Q: The target is a secretion system C-terminal sorting domain-containing protein from a Marinimicrobia bacterium.

Target sequence: MALPSVFALHQNYPNPFNPVTTINYDLPKEADVVIRIHDIMGREIVELVNDNQLPGYKTVNWNGINANGLPVSAGMYFYSIHAGEFHSVRKMIFLK

Starting nanobody, numbered sequentially like the target: EVQLVESGGGLVQAGGSLRLSCVASGITDDLKVMAWYRQPPGNERDWVATIFEEETFYADSVKGRFTVSRDNAKNTLYLQMNSLEPEDTATYYCWDLERYIWGQGTLVTVSS

Modelled complex:
Amino acid sequence: MALPSVFALHQNYPNPFNPVTTINYDLPKEADVVIRIHDIMGREIVELVNDNQLPGYKTVNWNGINANGLPVSAGMYFYSIHAGEFHSVRKMIFLK
Amino acid sequence: EVQLVESGGGLVQAGGSLRLSCVASGITDDLKVMAWYRQPPGNERDWVATIFEEETFYADSVKGRFTVSRDNAKNTLYLQMNSLEPEDTATYYCWDLERYIWGQGTLVTVSS
Repeated sequence: MALPSVFALHQNYPNPFNPVTTINYDLPKEADVVIRIHDIMGREIVELVNDNQLPGYKTVNWNGINANGLPVSAGMYFYSIHAGEFHSVRKMIFLK
Repeated sequence: EVQLVESGGGLVQAGGSLRLSCVASGITDDLKVMAWYRQPPGNERDWVATIFEEETFYADSVKGRFTVSRDNAKNTLYLQMNSLEPEDTATYYCWDLERYIWGQGTLVTVSS
């Protein structure tokens, strides 16, 4: 299977979403990956990924639940990735 | 190394205006998502505004009075503060959500 050639963070799908969305990201090489969800204030809602990952096309889902297991409000959220020196941020819209 | 430096704070009378600047140094790409926070004396930091690309979001207490903007050619984030009230007195900080770094703060004092 071909590996990605560059790091990437893709737009979540579906967007807007209810209740689950998929975040795809690409790792051309092994990296320590952190993916976080933030509200529009920039506060951390939940950390979806925090581990070392091998190269590949990767996927993580979010179901609108915060780190305490409680549902968040409908609205706009940001999701960010850090993978080695790579960083990126995108927005998504959660519907209730 | 990326650093954020705020400036433009000072003493202003109620009803007055100030424009704060936040200059980013050490970056090689555009500022994408940035926020302003403020810390009133003796209180916690409160969110003021966020800009993501061309979209802006404001705390209810500042809507209609404050405007966040940026100039990517200068790597600078701005906060235009109008119709200032004594309750706006605080140290104002810029925050880069993508890089997870804070500026040092600039003090705004609004006298009655």

All structures and outcomes here are model predictions, untested by experiment.

Assess whether the binder mutations F52→L and F57→L damage binding.

A: They do; predicted binding suffers. In CDR2, F52 lies against target F78, V89, R90 and K91, and F57 against target I40 and M76. The leucines lose V89, R90 and M76, probably because they offer less surface than the flat rings. The starting design stays.

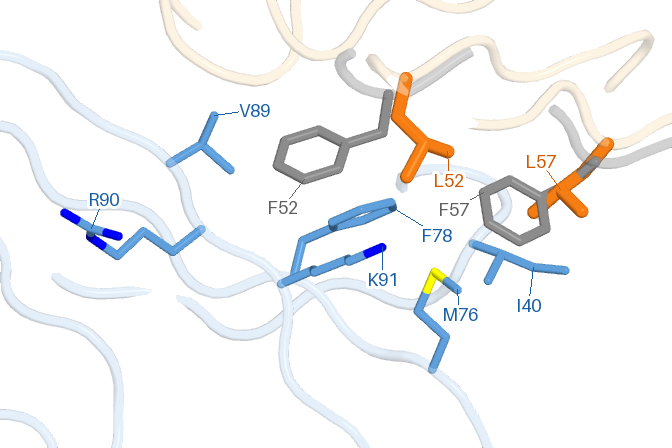
F52→L and F57→L near target I40, M76, F78 and V89, with old side chains gray, new ones orange and target residues blue. These views use one predicted model apiece and draw its polar contacts as dashes; the text goes by what most predictions agree on, which may be fewer bonds.

Q: What would you expect from T50→I, F52→L, F57→Y and L97→Y?

A: Expect much weaker binding; the model cannot place this mutant reliably. Originally, T50 in CDR2 hydrogen-bonds to the backbone of target I40, and L97 in CDR3 nestles against target H38, G42 and F78. Isoleucine lacks threonine's hydroxyl and tyrosine may crowd position 97, but no single cause can be separated out.

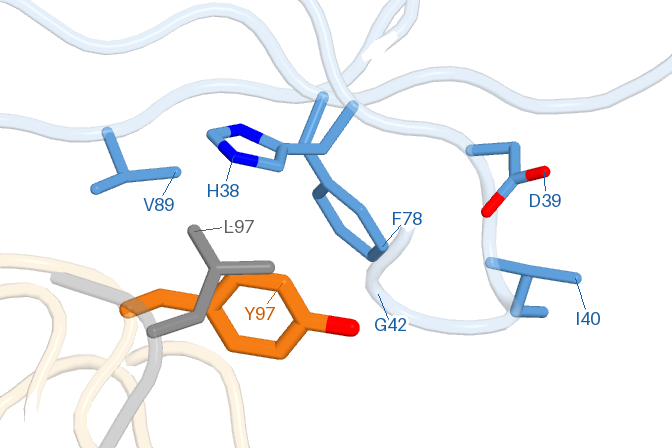
L97→Y beside target H38, G42 and F78.

Q: How do V33→I, T50→L, F57→W and R99→G affect the favourability of binding?

A: It is predicted to fall steeply, again with no dependable complex. V33 in CDR1 normally touches target F78 and V89, and R99 in CDR3 leans on target H87. This mutant enlarges positions 33 and 57, strips the side chain from 99 and removes the hydroxyl at 50. Any of these could contribute.

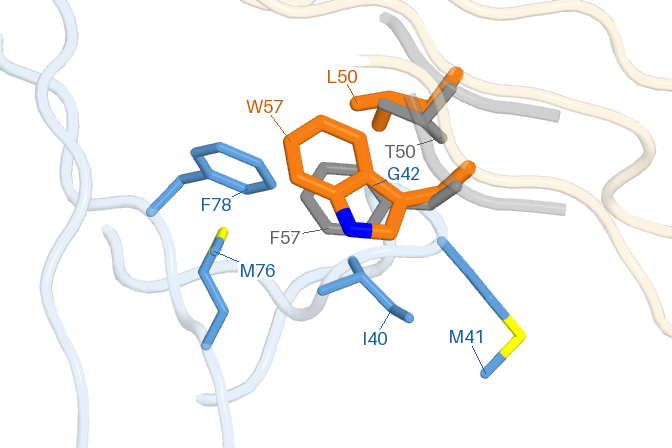
T50→L and F57→W near target I40, M76 and F78.

Q: Would V33→Q and L97→S hurt how the binder sticks?

A: Yes, they are predicted to hurt. Q33 keeps target F78 but loses V89, while S97 leaves F78 and only grazes target H38 and G42. Binder T50 also parts from F78. Polar side chains seem a poor cover for this hydrophobic patch.

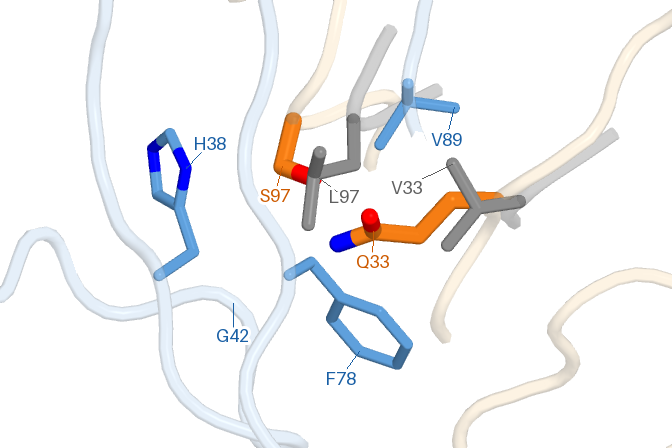
V33→Q and L97→S around target H38, G42, F78 and V89.

Q: Assess whether T50→N, F52→G, W95→L and E98→F damage binding.

A: They do, severely, in the prediction, and no credible arrangement emerges. In the starting CDR3, W95 just brushes target G42, while E98 hydrogen-bonds to target H87 and, through backbone, H82. Phenylalanine cannot replace a carboxylate's bonding, and glycine removes the whole ring at 52, so several supports may go at once.

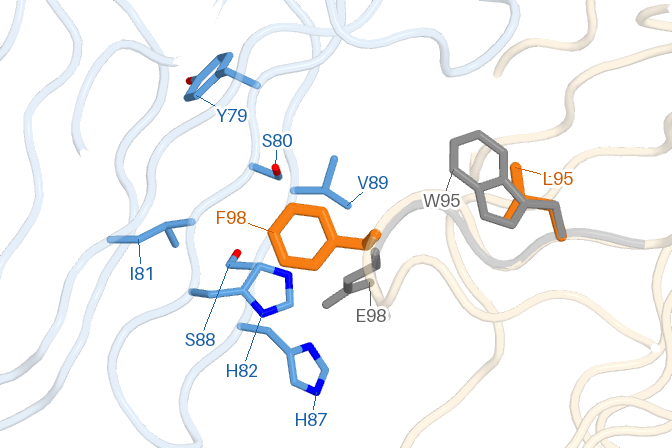
E98→F and W95→L laid onto the earlier design's pose, near target H82, H87 and V89.

Q: What would you expect from just T50→E and F52→L?

A: Expect far weaker binding, with the binder's position left uncertain. The earlier mutant pairing L52 with L57 still docked, which casts suspicion on E50. A long, charged side chain probably fits badly where threonine meets the target's I40 backbone and F78 ring.

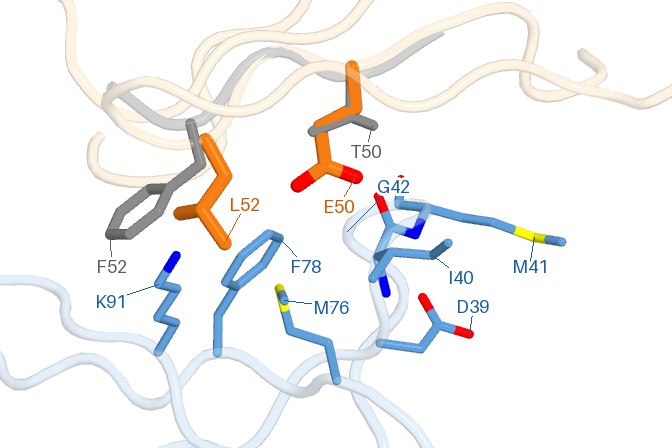
F52→L and T50→E laid onto the earlier design's pose, near target I40, F78 and K91.

Q: How is the favourability of binding affected by V33→P and L97→I?

A: It goes up in the prediction. P33 keeps target F78 and V89, and I97 keeps target H38 and G42, though not F78. In CDR2, E53 gains a salt bridge to target K91, and E55 reaches target M76. Both replacements stay nonpolar and may stiffen their loops, though neither can be credited alone. This becomes the best design so far, and the next mutations build on it.

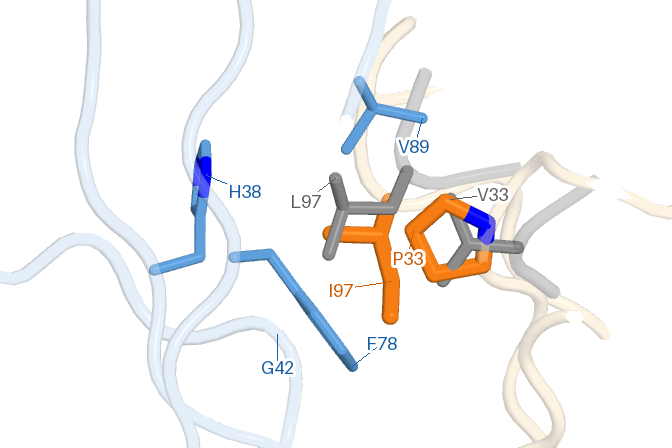
V33→P and L97→I against target H38, G42, F78 and V89.

Q: Would W95→E and E98→L hurt?

A: Yes, predicted binding weakens. E95 gives up tryptophan's light contact with target M41 and G42. L98 trades the backbone bond to target H82 for contact with target H38, S80 and V89, while binder I97 and Y100 both leave H38. The neighbouring CDR3 residues appear to be unsettled.

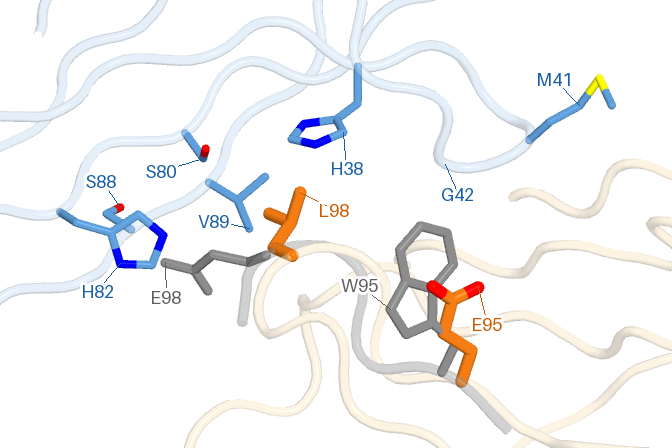
W95→E and E98→L near target M41, G42, S80 and V89.

Q: Assess whether F57→Y and Y100→F damage binding.

A: They do; modelled binding suffers. Y57 still meets target I40 and M76. In CDR3, however, Y100 rests against target R36 and H38 and hydrogen-bonds to H38 and E44, whereas F100 holds no lasting contact. The missing hydroxyl is a plausible cause, though binder E53 also loses its bridge to target K91.

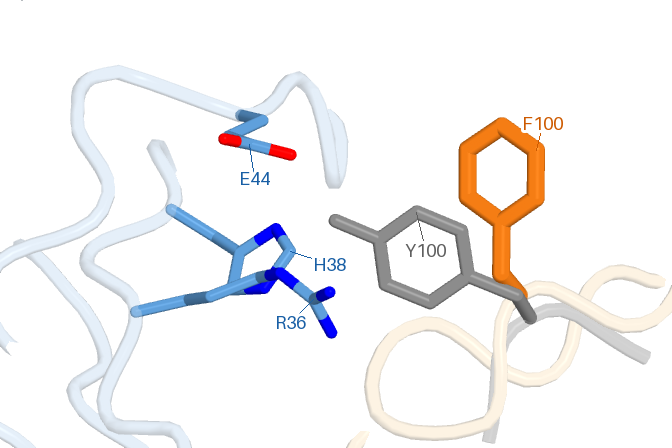
Y100→F beside target R36, H38 and E44.

Q: What would you expect from I97→S and R99→Y?

A: Expect weaker binding, likely. S97 retains only target G42, and binder Y100 loses its packing with target H38. R99 only skims target H82 in the best design so far, and Y99 finds no stable partner. As before, serine looks too small and polar for position 97.

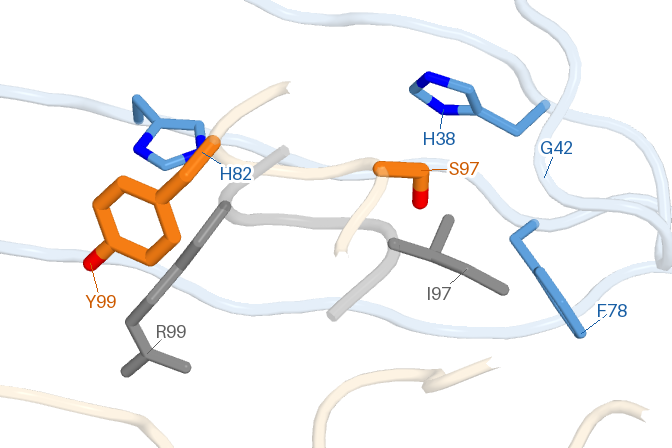
I97→S and R99→Y near target H38, G42 and H82.

Q: What do E53→W and Y100→F do to the favourability of binding?

A: It is computed to go down. W53 forfeits the salt bridge to target K91 and gains nothing steady. F100 stays against target R36 and H38 this time, but without tyrosine's hydrogen bonds. Both mutations remove polar interactions without compensation, which may explain the drop.

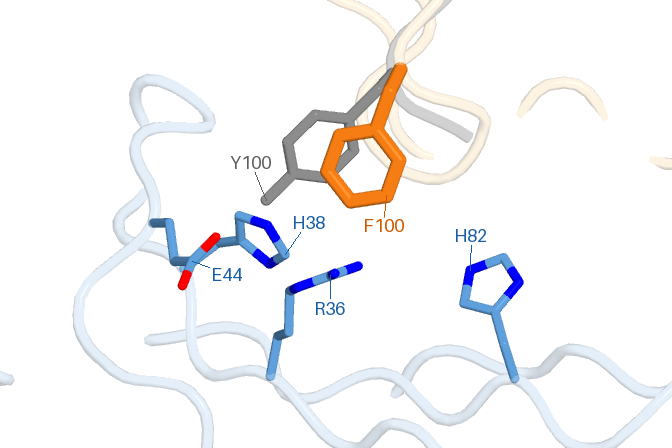
Y100→F among target R36, H38, E44 and H82.

Q: Would L31→S and F52→W hurt?

A: Yes, they are predicted to hurt badly. L31 in CDR1 has no regular target contact, and S31 only brushes target V89. W52 meets the same target residues as phenylalanine: F78, V89, R90 and K91. The contacts do not explain so large a loss.

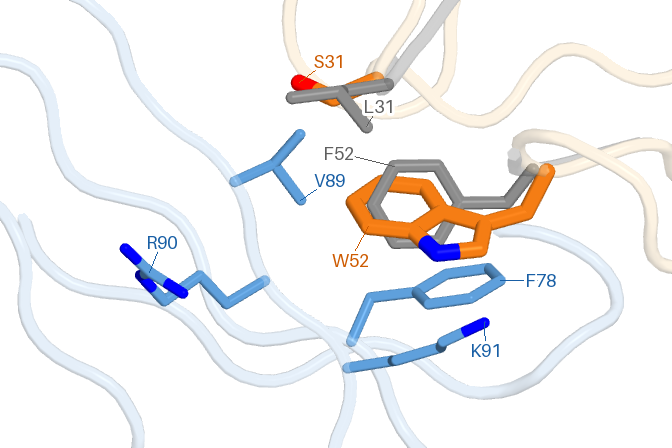
F52→W and L31→S near target F78, V89, R90 and K91.

Q: Assess whether K32→E, P33→W, F57→L and W95→L damage binding.

A: They do; predicted binding declines. W33 adds target H38 and S80 to its contacts, but E32 and L95 lose their predecessors' faint ones, and L57 again misses target M76. Binder T50 no longer sits snugly against target I40 and F78, and the bridge from E53 to target K91 breaks. Bulk at 33 may gain surface at its neighbours' expense.

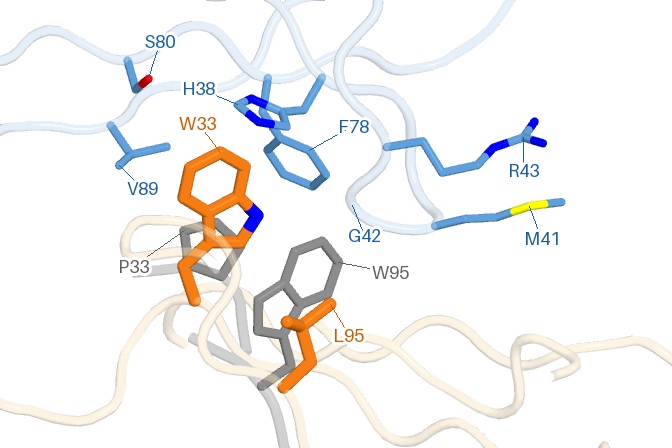
P33→W and W95→L near target H38, G42, F78 and S80.

Q: What would you expect from E55→D and E98→L?

A: Expect stronger binding, probably. The shorter D55 leaves target M76 but keeps the salt bridge to target K91, which binder E54 now joins. L98 exchanges target H82 and H87 for S80 and V89. Since L98 also appeared in a weaker mutant, alongside E95, it seems at least tolerable with W95 intact. Both mutations are carried forward.

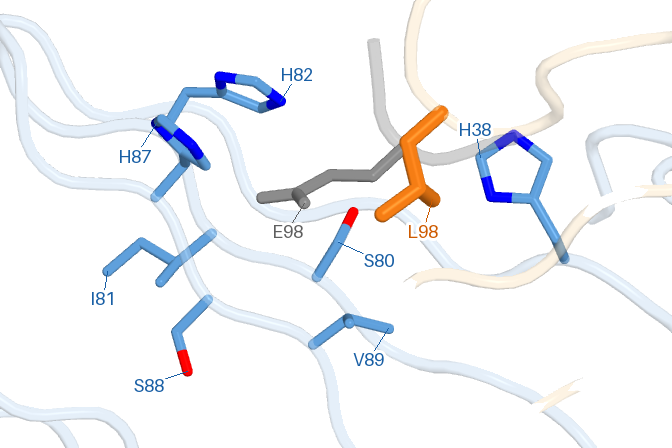
E98→L among target S80, H82, H87 and V89.

Q: How is the favourability of binding affected by F52→Y, D55→G, L98→E and Y100→W?

A: It goes up, by prediction. W100 gives up tyrosine's bonds to target H38 and E44, spreads across target V34, R36, S80 and H82, and hydrogen-bonds to S80. The restored E98 bonds to target H82 and H87. Binder W95 gains a bond to the target's G42 backbone, and I97 reaches target F78.

Meanwhile Y52 keeps only target F78 and K91, G55 makes no steady contact, and the salt bridges to K91 disappear. A better-seated CDR3 probably outweighs those losses, although no mutation is isolated. This is now the best design so far.

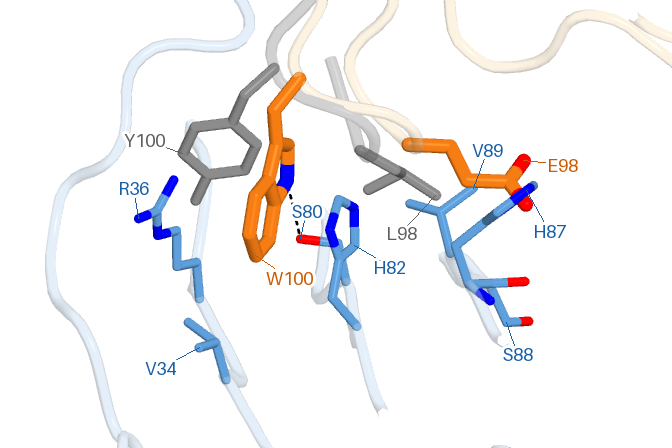
Y100→W and L98→E near target V34, R36, S80, H82 and H87, with the old binder laid onto the new pose.

Q: Would P33→Y, T50→F, I97→H and E98→V hurt?

A: Yes, predicted binding drops sharply, and the model settles on no trustworthy complex. Rings replace the compact P33, T50 and I97 around target F78 and I40, probably crowding them. Side chains able to hydrogen-bond also vanish from 50 and 98.

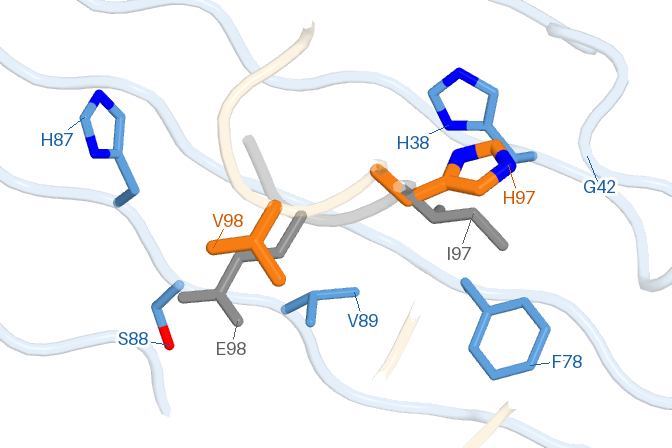
E98→V and I97→H near target H38, F78, H87 and V89.

Q: Assess whether P33→I, T50→G, E98→G and R99→W damage binding.

A: They do; modelled binding suffers greatly. I33 extends to target R90 and K91, and W99 keeps target H87. But G50 loses target I40, G98 retains only the backbone bond to target H82, and binder W95 loses its bond to target G42. The glycines likely remove anchors that extra packing cannot replace.

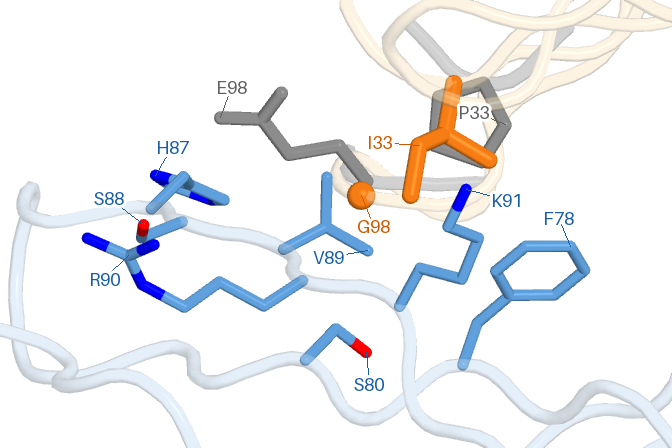
E98→G and P33→I near target F78, H87, V89 and K91.

Q: Which design is best overall, and what does this target want from a binder?

A: The best carries V33→P, F52→Y, E55→G, L97→I and Y100→W. It is predicted to bind far better than the start, with a confidently modelled interface.

Final sequence: EVQLVESGGGLVQAGGSLRLSCVASGITDDLKPMAWYRQPPGNERDWVATIYEEGTFYADSVKGRFTVSRDNAKNTLYLQMNSLEPEDTATYYCWDIERWIWGQGTLVTVSS

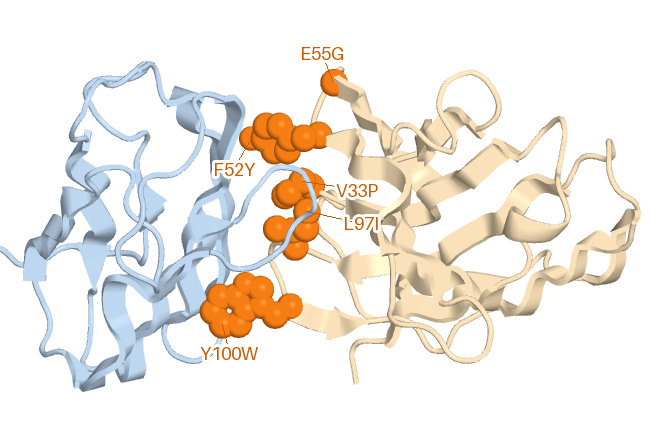
The final complex, with the target pale blue, the binder pale orange and side chains that differ from the start as orange spheres.

The predictions favor compact nonpolar side chains at binder positions 33 and 97, covering the target's F78 and V89 and its nearby H38 and G42. They favor phenylalanine or tyrosine at 52, against target F78 and K91, and phenylalanine at 57, against target I40 and M76.

The target's I40 to G42 loop offers backbone hydrogen bonds to binder T50, W95 and framework Y37, while framework W47 covers target M41. Position 100 appears to suit a ring that can also hydrogen-bond, with tryptophan in the best design. Glutamate at 98 engages target H82 and H87, though leucine can be accommodated, and salt bridges to target K91 seem dispensable.

Above all, the predictions favor keeping T50, since every mutant that replaces it fares far worse. They also argue against polar or bulky residues at 33 and 97, leucine at 52 or 57, tryptophan at 52 and phenylalanine at 100. Because the mutations always come in groups, each of these preferences remains an inference.